Designing a nanobody against an actinomycete ferredoxin

Target, a ferredoxin from Actinomycetes: MAYVVTEACIDVQDRACMEECPVDCIYPGERMMYIHPDECVDCGKCMPACPSEAIHWEHKMPPEHQDFVEANALFVREQGFSGGGEDADPADGDHPIVARRRPR

Starting nanobody: QVQLQESGGGLVQPGGSLRLSCAASGFTISDYNMYWVRQAPEKGLEWVSTIKDKTGKTYYKDSVKGRFTVSRDNAKNTLYLQMNSLKPEDAAQYYCAKEERGPDGLRRPFGSRGQGTQVTVSS

Modelled complex:
Amino acid sequence: MAYVVTEACIDVQDRACMEECPVDCIYPGERMMYIHPDECVDCGKCMPACPSEAIHWEHKMPPEHQDFVEANALFVREQGFSGGGEDADPADGDHPIVARRRPR
Amino acid sequence: QVQLQESGGGLVQPGGSLRLSCAASGFTISDYNMYWVRQAPEKGLEWVSTIKDKTGKTYYKDSVKGRFTVSRDNAKNTLYLQMNSLKPEDAAQYYCAKEERGPDGLRRPFGSRGQGTQVTVSS
Repeated sequence: MAYVVTEACIDVQDRACMEECPVDCIYPGERMMYIHPDECVDCGKCMPACPSEAIHWEHKMPPEHQDFVEANALFVREQGFSGGGEDADPADGDHPIVARRRPR
Repeated sequence: QVQLQESGGGLVQPGGSLRLSCAASGFTISDYNMYWVRQAPEKGLEWVSTIKDKTGKTYYKDSVKGRFTVSRDNAKNTLYLQMNSLKPEDAAQYYCAKEERGPDGLRRPFGSRGQGTQVTVSS
């Protein structure tokens, strides 16, 4: 199980979560940050660091945000991210459920 | 010729202490994020602690926070893990690990690690 970035991050991307990640598994998309579920070590440091309260533990995911579990996993997998989230350039775009959201 | 050599493991009683050392050569430890990871029988590799490269900021798995302290001596190019209040669940092979930077410039945690040092906590 991993921590997951959800809707409240869209068009905010404070990035405090990246600074707190001990294994640098959080990657920037165009509008939202994404957590790599295979790299995440369940430390939980990113959740309280996020000022938008966008990050939830997968075991306690609110039902209205369940689609973001897959969105995080598929986006980082599709982009081929492997390590180094803090140093990564933002990807060109987002997962479709993020990309379809109206700009803030 | 990156080399990491862990030492300081052994047999201790519950509640005891050990200090692990990781002598590094072929690179400067303060230039990379460094990690302690462990592997117990029947389990995969488990992250224990991180010390960030330039900042020196430290992070711990919740189950060891308050009991373990990661540190480094840059002059000796050596990483340490002070383990206090040891529990049977801490028994494992402990490795220090160096981040690896891929050709894409991204950092990869746990890229290089040594042979490990065994920590055994008697029941």

The site on the target includes the nonpolar loop residues P22, V23, V41 and C43, the acidic residues E19, E20, D24, D38, E39 and E86, and a loop running from F81 to G84, along with Y27, H36 and K45. Numbering is sequential along each chain and follows no antibody scheme. All structures and outcomes here are computed predictions, and none has been measured. Each mutant is built from and compared with the current lead, initially the starting nanobody.

1. Q: Binder T50, in CDR2, rests against target P22 and hydrogen-bonds to its backbone. Does T50M leave binding unchanged? A: No, predicted binding goes down, and the mutation is dropped. The mutant cannot be placed reliably on the target. Methionine lacks the hydroxyl and may be too long for this spot.

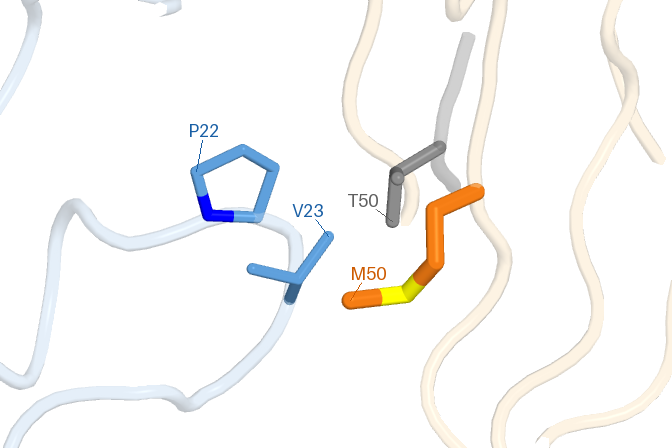
T50M near target P22 and V23, with the old side chain gray, the new one orange and target residues blue. Dashes in these pictures mark polar contacts in a single prediction; the text counts only contacts that most of the models share.

2. Q: Binder N33, in CDR1, hydrogen-bonds to target D24. What's the likely effect of N33L? A: Likely no real change in predicted binding, so N33 stays. Leucine lies against target V23 and D24, perhaps offsetting the loss of both the hydrogen bond and binder K52's salt bridge to target E86.

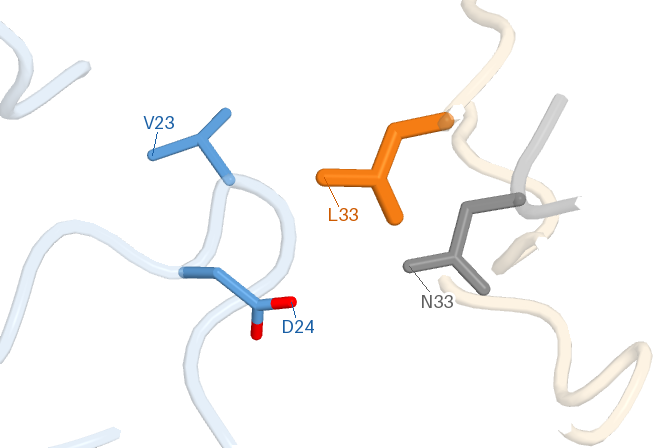
N33L beside target V23 and D24.

3. Q: Binder Y35, in CDR1, only grazes target P22. Would you expect Y35W to destabilise the complex? A: Yes, the modelled complex is likely destabilised, and Y35 stays. No dependable binding mode emerges, possibly because the larger ring does not fit.

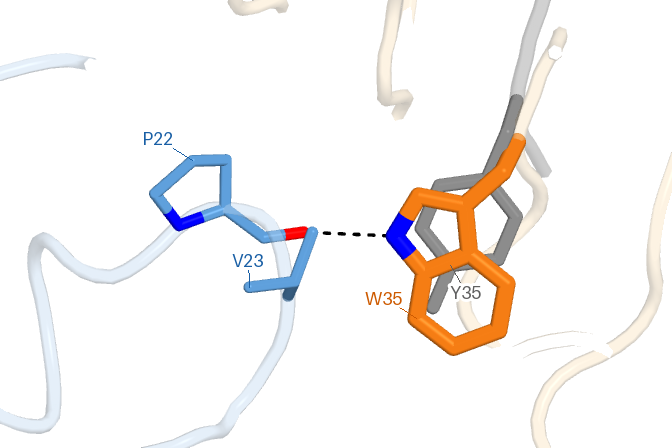
Y35W beside target P22 and V23.

4. Q: Binder K52, in CDR2, forms salt bridges with target D24 and E86, touches P22 and hydrogen-bonds to the C21 backbone. If we introduced K52R, should we expect the binder to improve? A: Yes, a large improvement is expected, and this becomes the current lead. Arginine keeps both bridges and the hydrogen bond. The nanobody shifts: its K57, R101 and R107 gain hydrogen bonds to the target backbone, while N33 loses its bond to D24. Arginine's longer reach and broader charged group may allow a better overall seating.

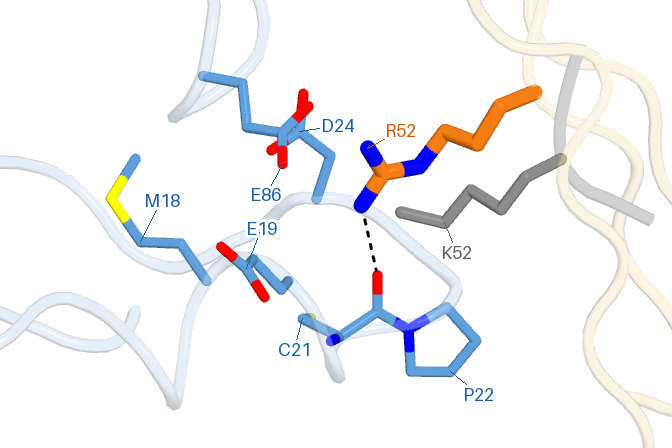
K52R with target C21, P22, D24 and E86.

5. Q: Binder R52 bridges target D24 and E86. In CDR3, R107 pairs with target E39 and hydrogen-bonds to Y27 and the V23 and D24 backbones, while R108 has no lasting contact. Does R52K+R107P+R108S leave binding unchanged? A: No, predicted binding falls sharply, and the current lead stands. No trustworthy complex is found. Undoing the previous gain probably hurts, and proline cannot donate R107's hydrogen bonds, but each mutation's share is unknown.

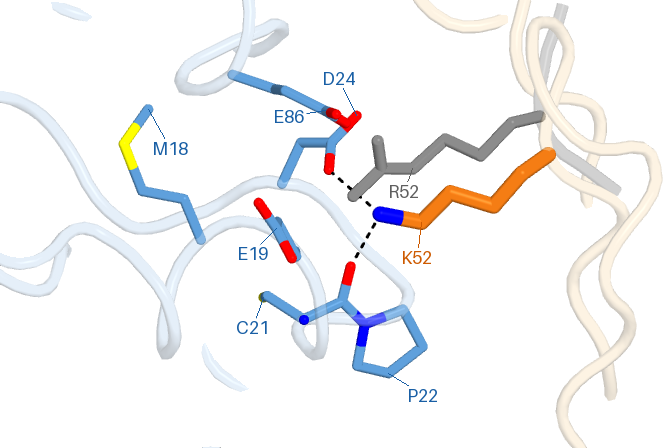
R52K with target C21, P22, D24 and E86.

6. Q: Binder N33 now only brushes target D24. What's the likely effect of N33R? A: Likely a gain in predicted binding, and the mutation is carried forward. R33 forms salt bridges with target D24 and E86, while binder R52 gives up D24 and keeps E86. Two arginines may serve this pair of acids better than one.

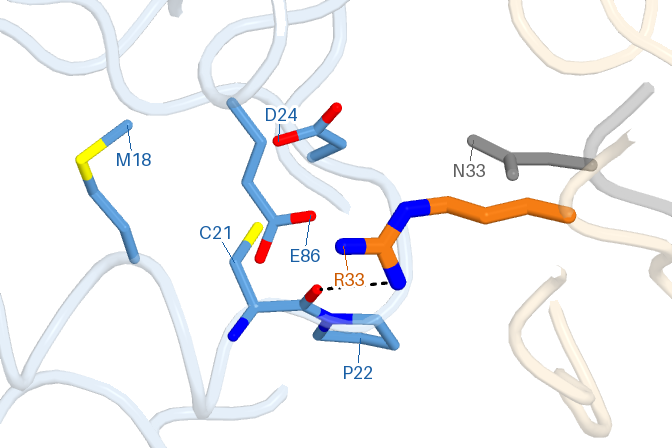
N33R with target C21, D24 and E86.

7. Q: Binder R33 pairs with target D24 and E86, R52 with target E86, and CDR2's K54 with target D87. Would you expect R33K+R52G+K54V to destabilise the complex? A: Yes, it is predicted to be greatly destabilised, and the mutant is discarded. It has no reliable placement. Removing two positive charges that face acids is a plausible cause, though no mutation can be singled out.

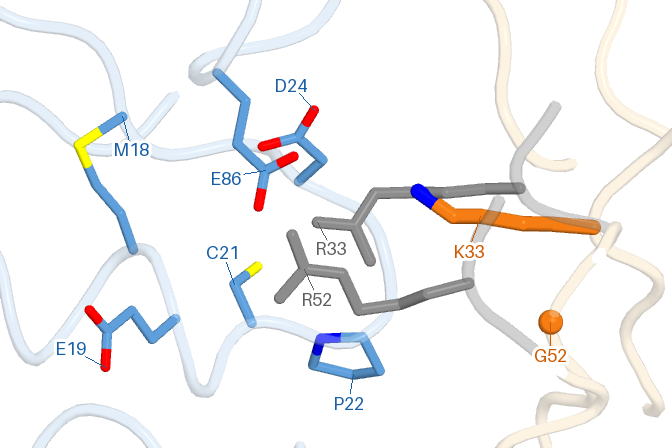
R33K and R52G with target E19, D24 and E86.

8. Q: Binder F110, in CDR3, sits against target V23 and V41. If we introduced F110H, should we expect the binder to improve? A: No, expect a steep decline, so F110 stays. The mutant's position on the target is uncertain. A smaller, more polar ring probably covers the two valines poorly.

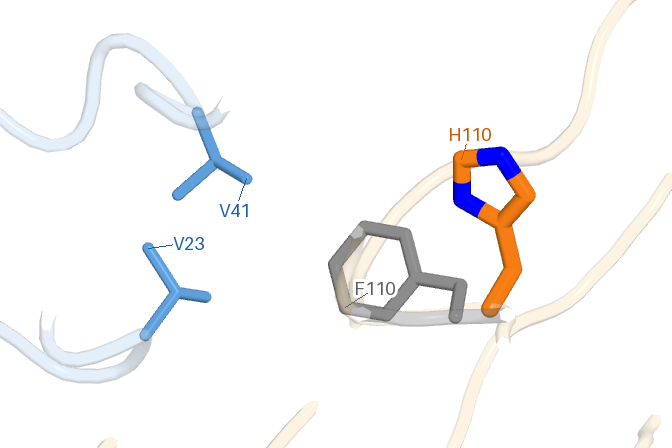
F110H beside target V23 and V41.

9. Q: Binder K57, in CDR2, pairs with target E20. In CDR3, E99 skims target G83 and G84, and E100 makes no consistent contact. Does K57R+E99R+E100G leave binding unchanged? A: No, predicted binding goes up greatly, making this the current lead. R57 bridges both target E19 and E20. R99 pairs with target E39 and hydrogen-bonds to the V23, D24 and S82 backbones, replacing binder R107 at the first two. Shedding two negative charges and adding a positive one probably suits this acidic surface, but the credit belongs to the three mutations together.

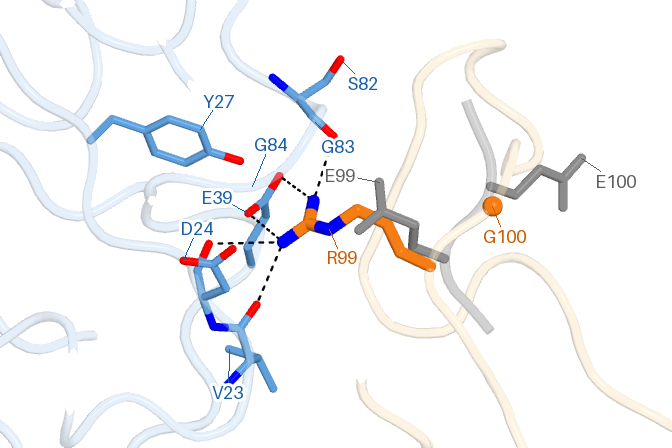
E99R and E100G with target V23, D24, E39 and S82.

10. Q: Binder Y35 now rests on target V23. What's the likely effect of Y35V? A: Likely a large loss in predicted binding, and the mutation is rejected. No convincing complex forms. Valine may be too short to fill the space the ring occupies.

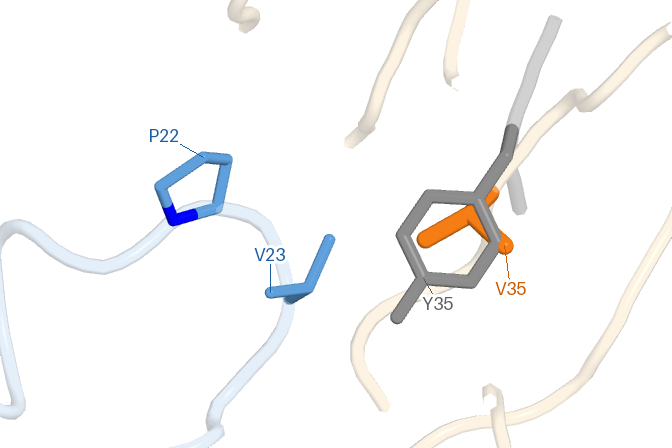
Y35V beside target P22 and V23.

11. Q: Would you expect Y35R, at that same contact with target V23, to destabilise the complex? A: Yes, severe destabilisation is predicted, and Y35 remains. Again the binding mode is unresolved, perhaps because a charge is buried against nonpolar residues. With tryptophan and valine also losing, the position seems to favor tyrosine's size and shape.

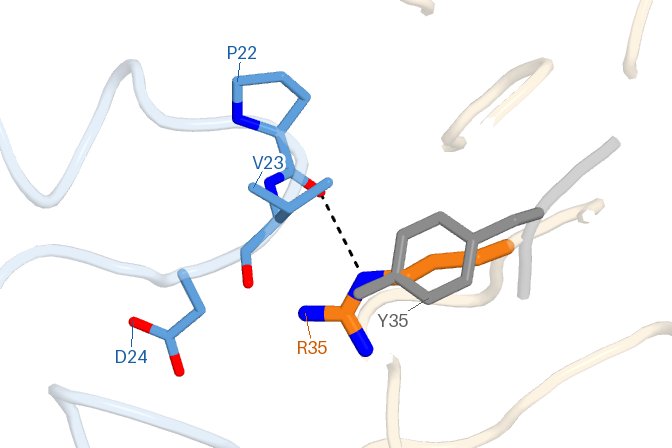
Y35R with target P22, V23 and D24.

12. Q: Binder R52 now bridges target E19 and E86. CDR2's Y59 lies against target E20 and P22 and hydrogen-bonds to the E19 backbone, while CDR3's L106 grazes target S82. If we introduced R52K+Y59D+L106R, should we expect the binder to improve? A: No, expect a decline, and the current lead stands. K52 trades its salt bridges for a hydrogen bond to the target E19 backbone, D59 touches only P22, and R106 finds no steady partner. Lost bridges and an acid placed near target glutamates could both contribute.

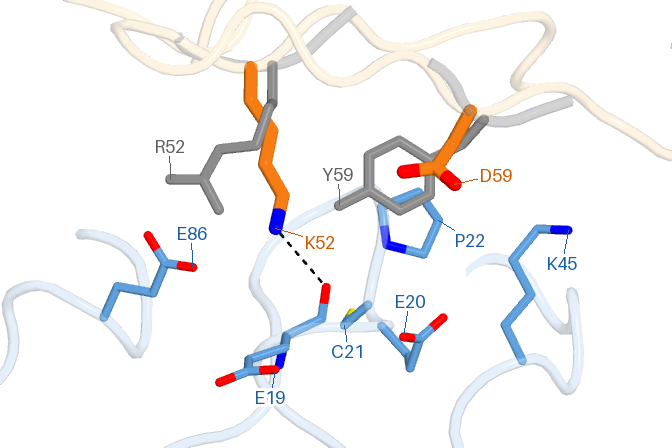
Y59D and R52K with target E19, E20, P22 and E86.

13. Q: Binder T50 still touches target P22 and bonds to its backbone. Does T50L leave binding unchanged? A: No, predicted binding goes far down, and T50 stays. The mutant lacks a credible docked position. As with methionine, extra bulk and the missing hydroxyl are the likely reasons.

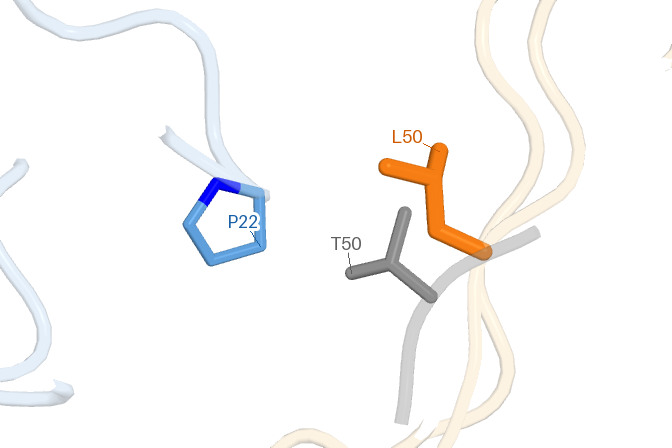
T50L beside target P22.

14. Q: Binder R99 engages target E39 and the V23, D24 and S82 backbones. What's the likely effect of R99Y? A: Likely a large loss in predicted binding, so R99 is kept. Tyrosine hydrogen-bonds to target S82 and G83 but loses the links to V23, D24 and E39. This suggests that arginine's charge and multiple hydrogen-bond donors matter here.

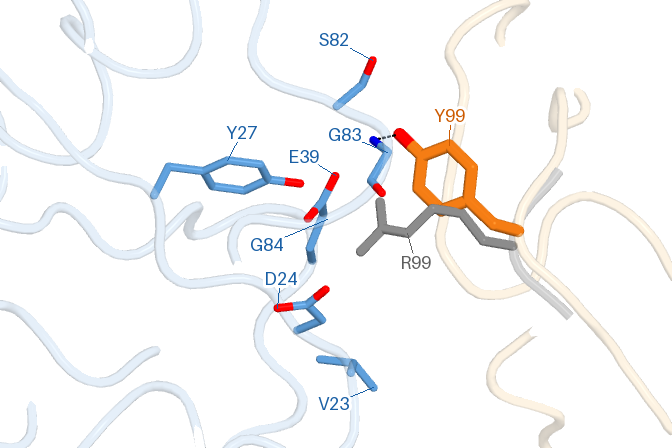
R99Y with target V23, D24, E39, S82 and G83.

15. Q: Binder T50 holds target P22, R57 bridges target E19 and E20, and Y59 touches all three. Would you expect T50Q+R57N+Y59I to destabilise the complex? A: Yes, the modelled complex is likely much less stable, and the mutant is dropped. It cannot be positioned with confidence. Crowding at 50, lost charge at 57 and a missing ring at 59 are all possible causes.

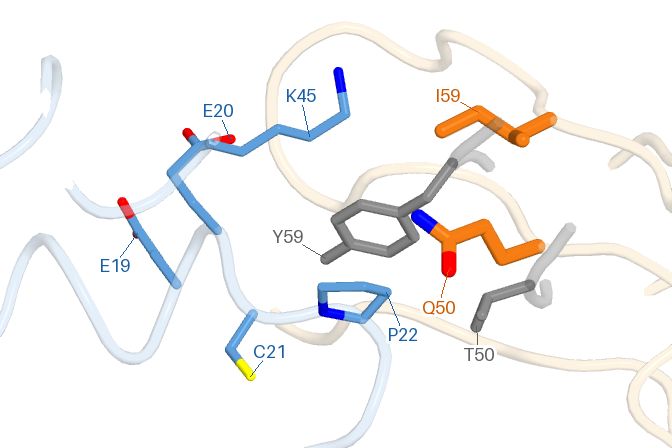
Y59I and T50Q with target E19, E20 and P22.

16. Q: Binder R33 contacts target C21, D24 and E86. In CDR3, R107 now only brushes target E39, S82 and G83, and P109 rests on target V23 and E39. If we introduced R33H+R107T+P109R, should we expect the binder to improve? A: No, expect a large decline, and none of the three is kept. H33 hydrogen-bonds to target D24, T107 grazes target D38, and R109 bonds to that residue's backbone but leaves V23. Binder R52 and R57 both lose their bridges to target E19, so the combination may disturb the wider interface.

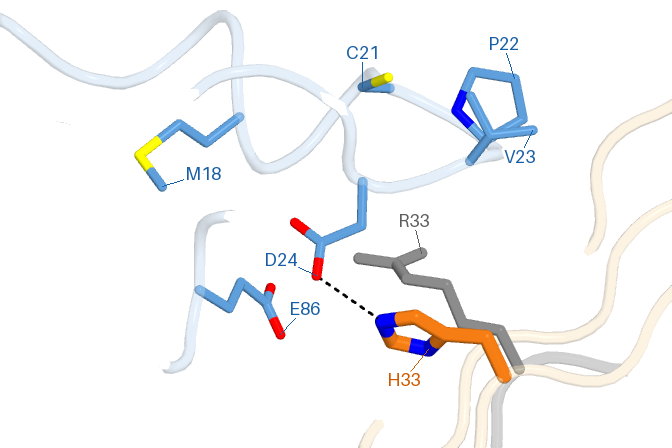
R33H with target C21, D24 and E86.

17. Q: Binder R33 bridges target E86, leans on D24 and bonds to the C21 backbone. Does R33Y leave binding unchanged? A: Yes, predicted binding is about the same, and R33 stays. Tyrosine lies against target P22 and D24 and hydrogen-bonds to E86, which may make up for the lost charge.

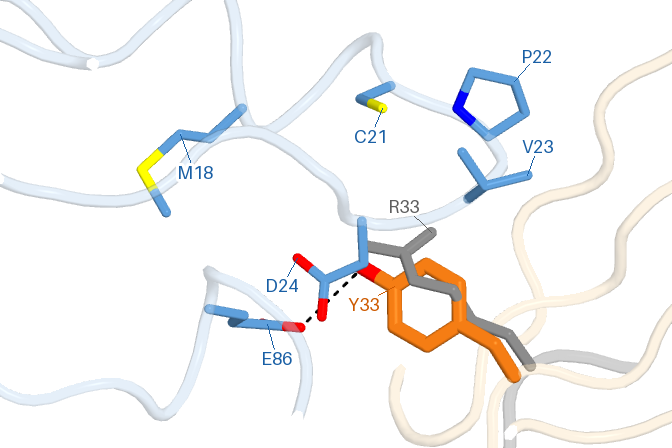
R33Y with target P22, D24 and E86.

18. Q: Binder R108 now pairs with target E39 and hydrogen-bonds to H36. What's the likely effect of R108F? A: Likely a large loss in predicted binding, and the mutation is dropped. Phenylalanine rests against target E39 and S82, but nonpolar contact probably cannot replace the two polar interactions.

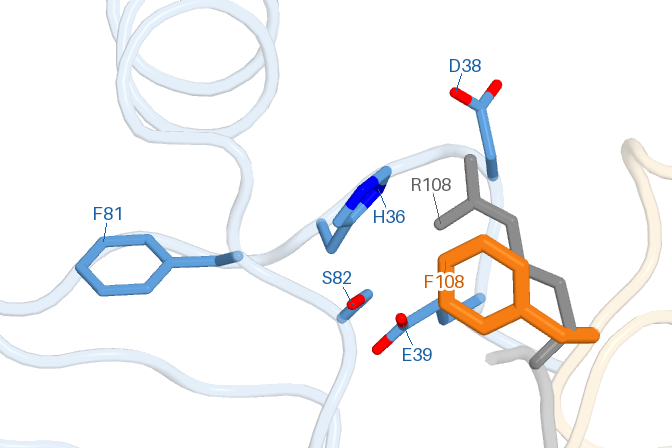
R108F with target H36, E39 and S82.

The best design overall is mutant 9, which carries N33R+K52R+K57R+E99R+E100G and is predicted to bind far better than the start, with a confidently modelled interface.

Its sequence: QVQLQESGGGLVQPGGSLRLSCAASGFTISDYRMYWVRQAPEKGLEWVSTIRDKTGRTYYKDSVKGRFTVSRDNAKNTLYLQMNSLKPEDAAQYYCAKRGRGPDGLRRPFGSRGQGTQVTVSS

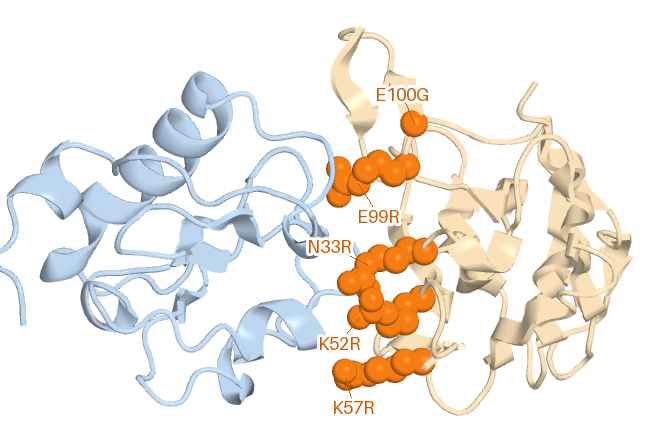
The whole final complex, with the target pale blue, the binder pale orange and side chains that differ from the start as orange spheres.

The predictions favor a binder that fits closely over the target's nonpolar patch and meets the surrounding acids with arginines. Binder Y35, W47, T50, Y59, P109 and F110 cover target P22, V23, V41 and C43. Here the preference is for small, hydrogen-bonding threonine at 50, tyrosine at 35 and a nonpolar ring at 110.

Around that patch, the predictions favor binder arginines at 52, facing target E19 and E86, and at 99 and 108, facing target E39. R57 reaches target E19 and E20, though it is never tested alone. Position 33 is more tolerant, with arginine and tyrosine faring alike. The changes to avoid are larger side chains at 50, replacing the rings at 35 or 110, and swapping the arginines at 99 or 108 for aromatics. Extra positive charge alone is not enough, and it appears to help where it can reach an acid without disturbing the nonpolar fit.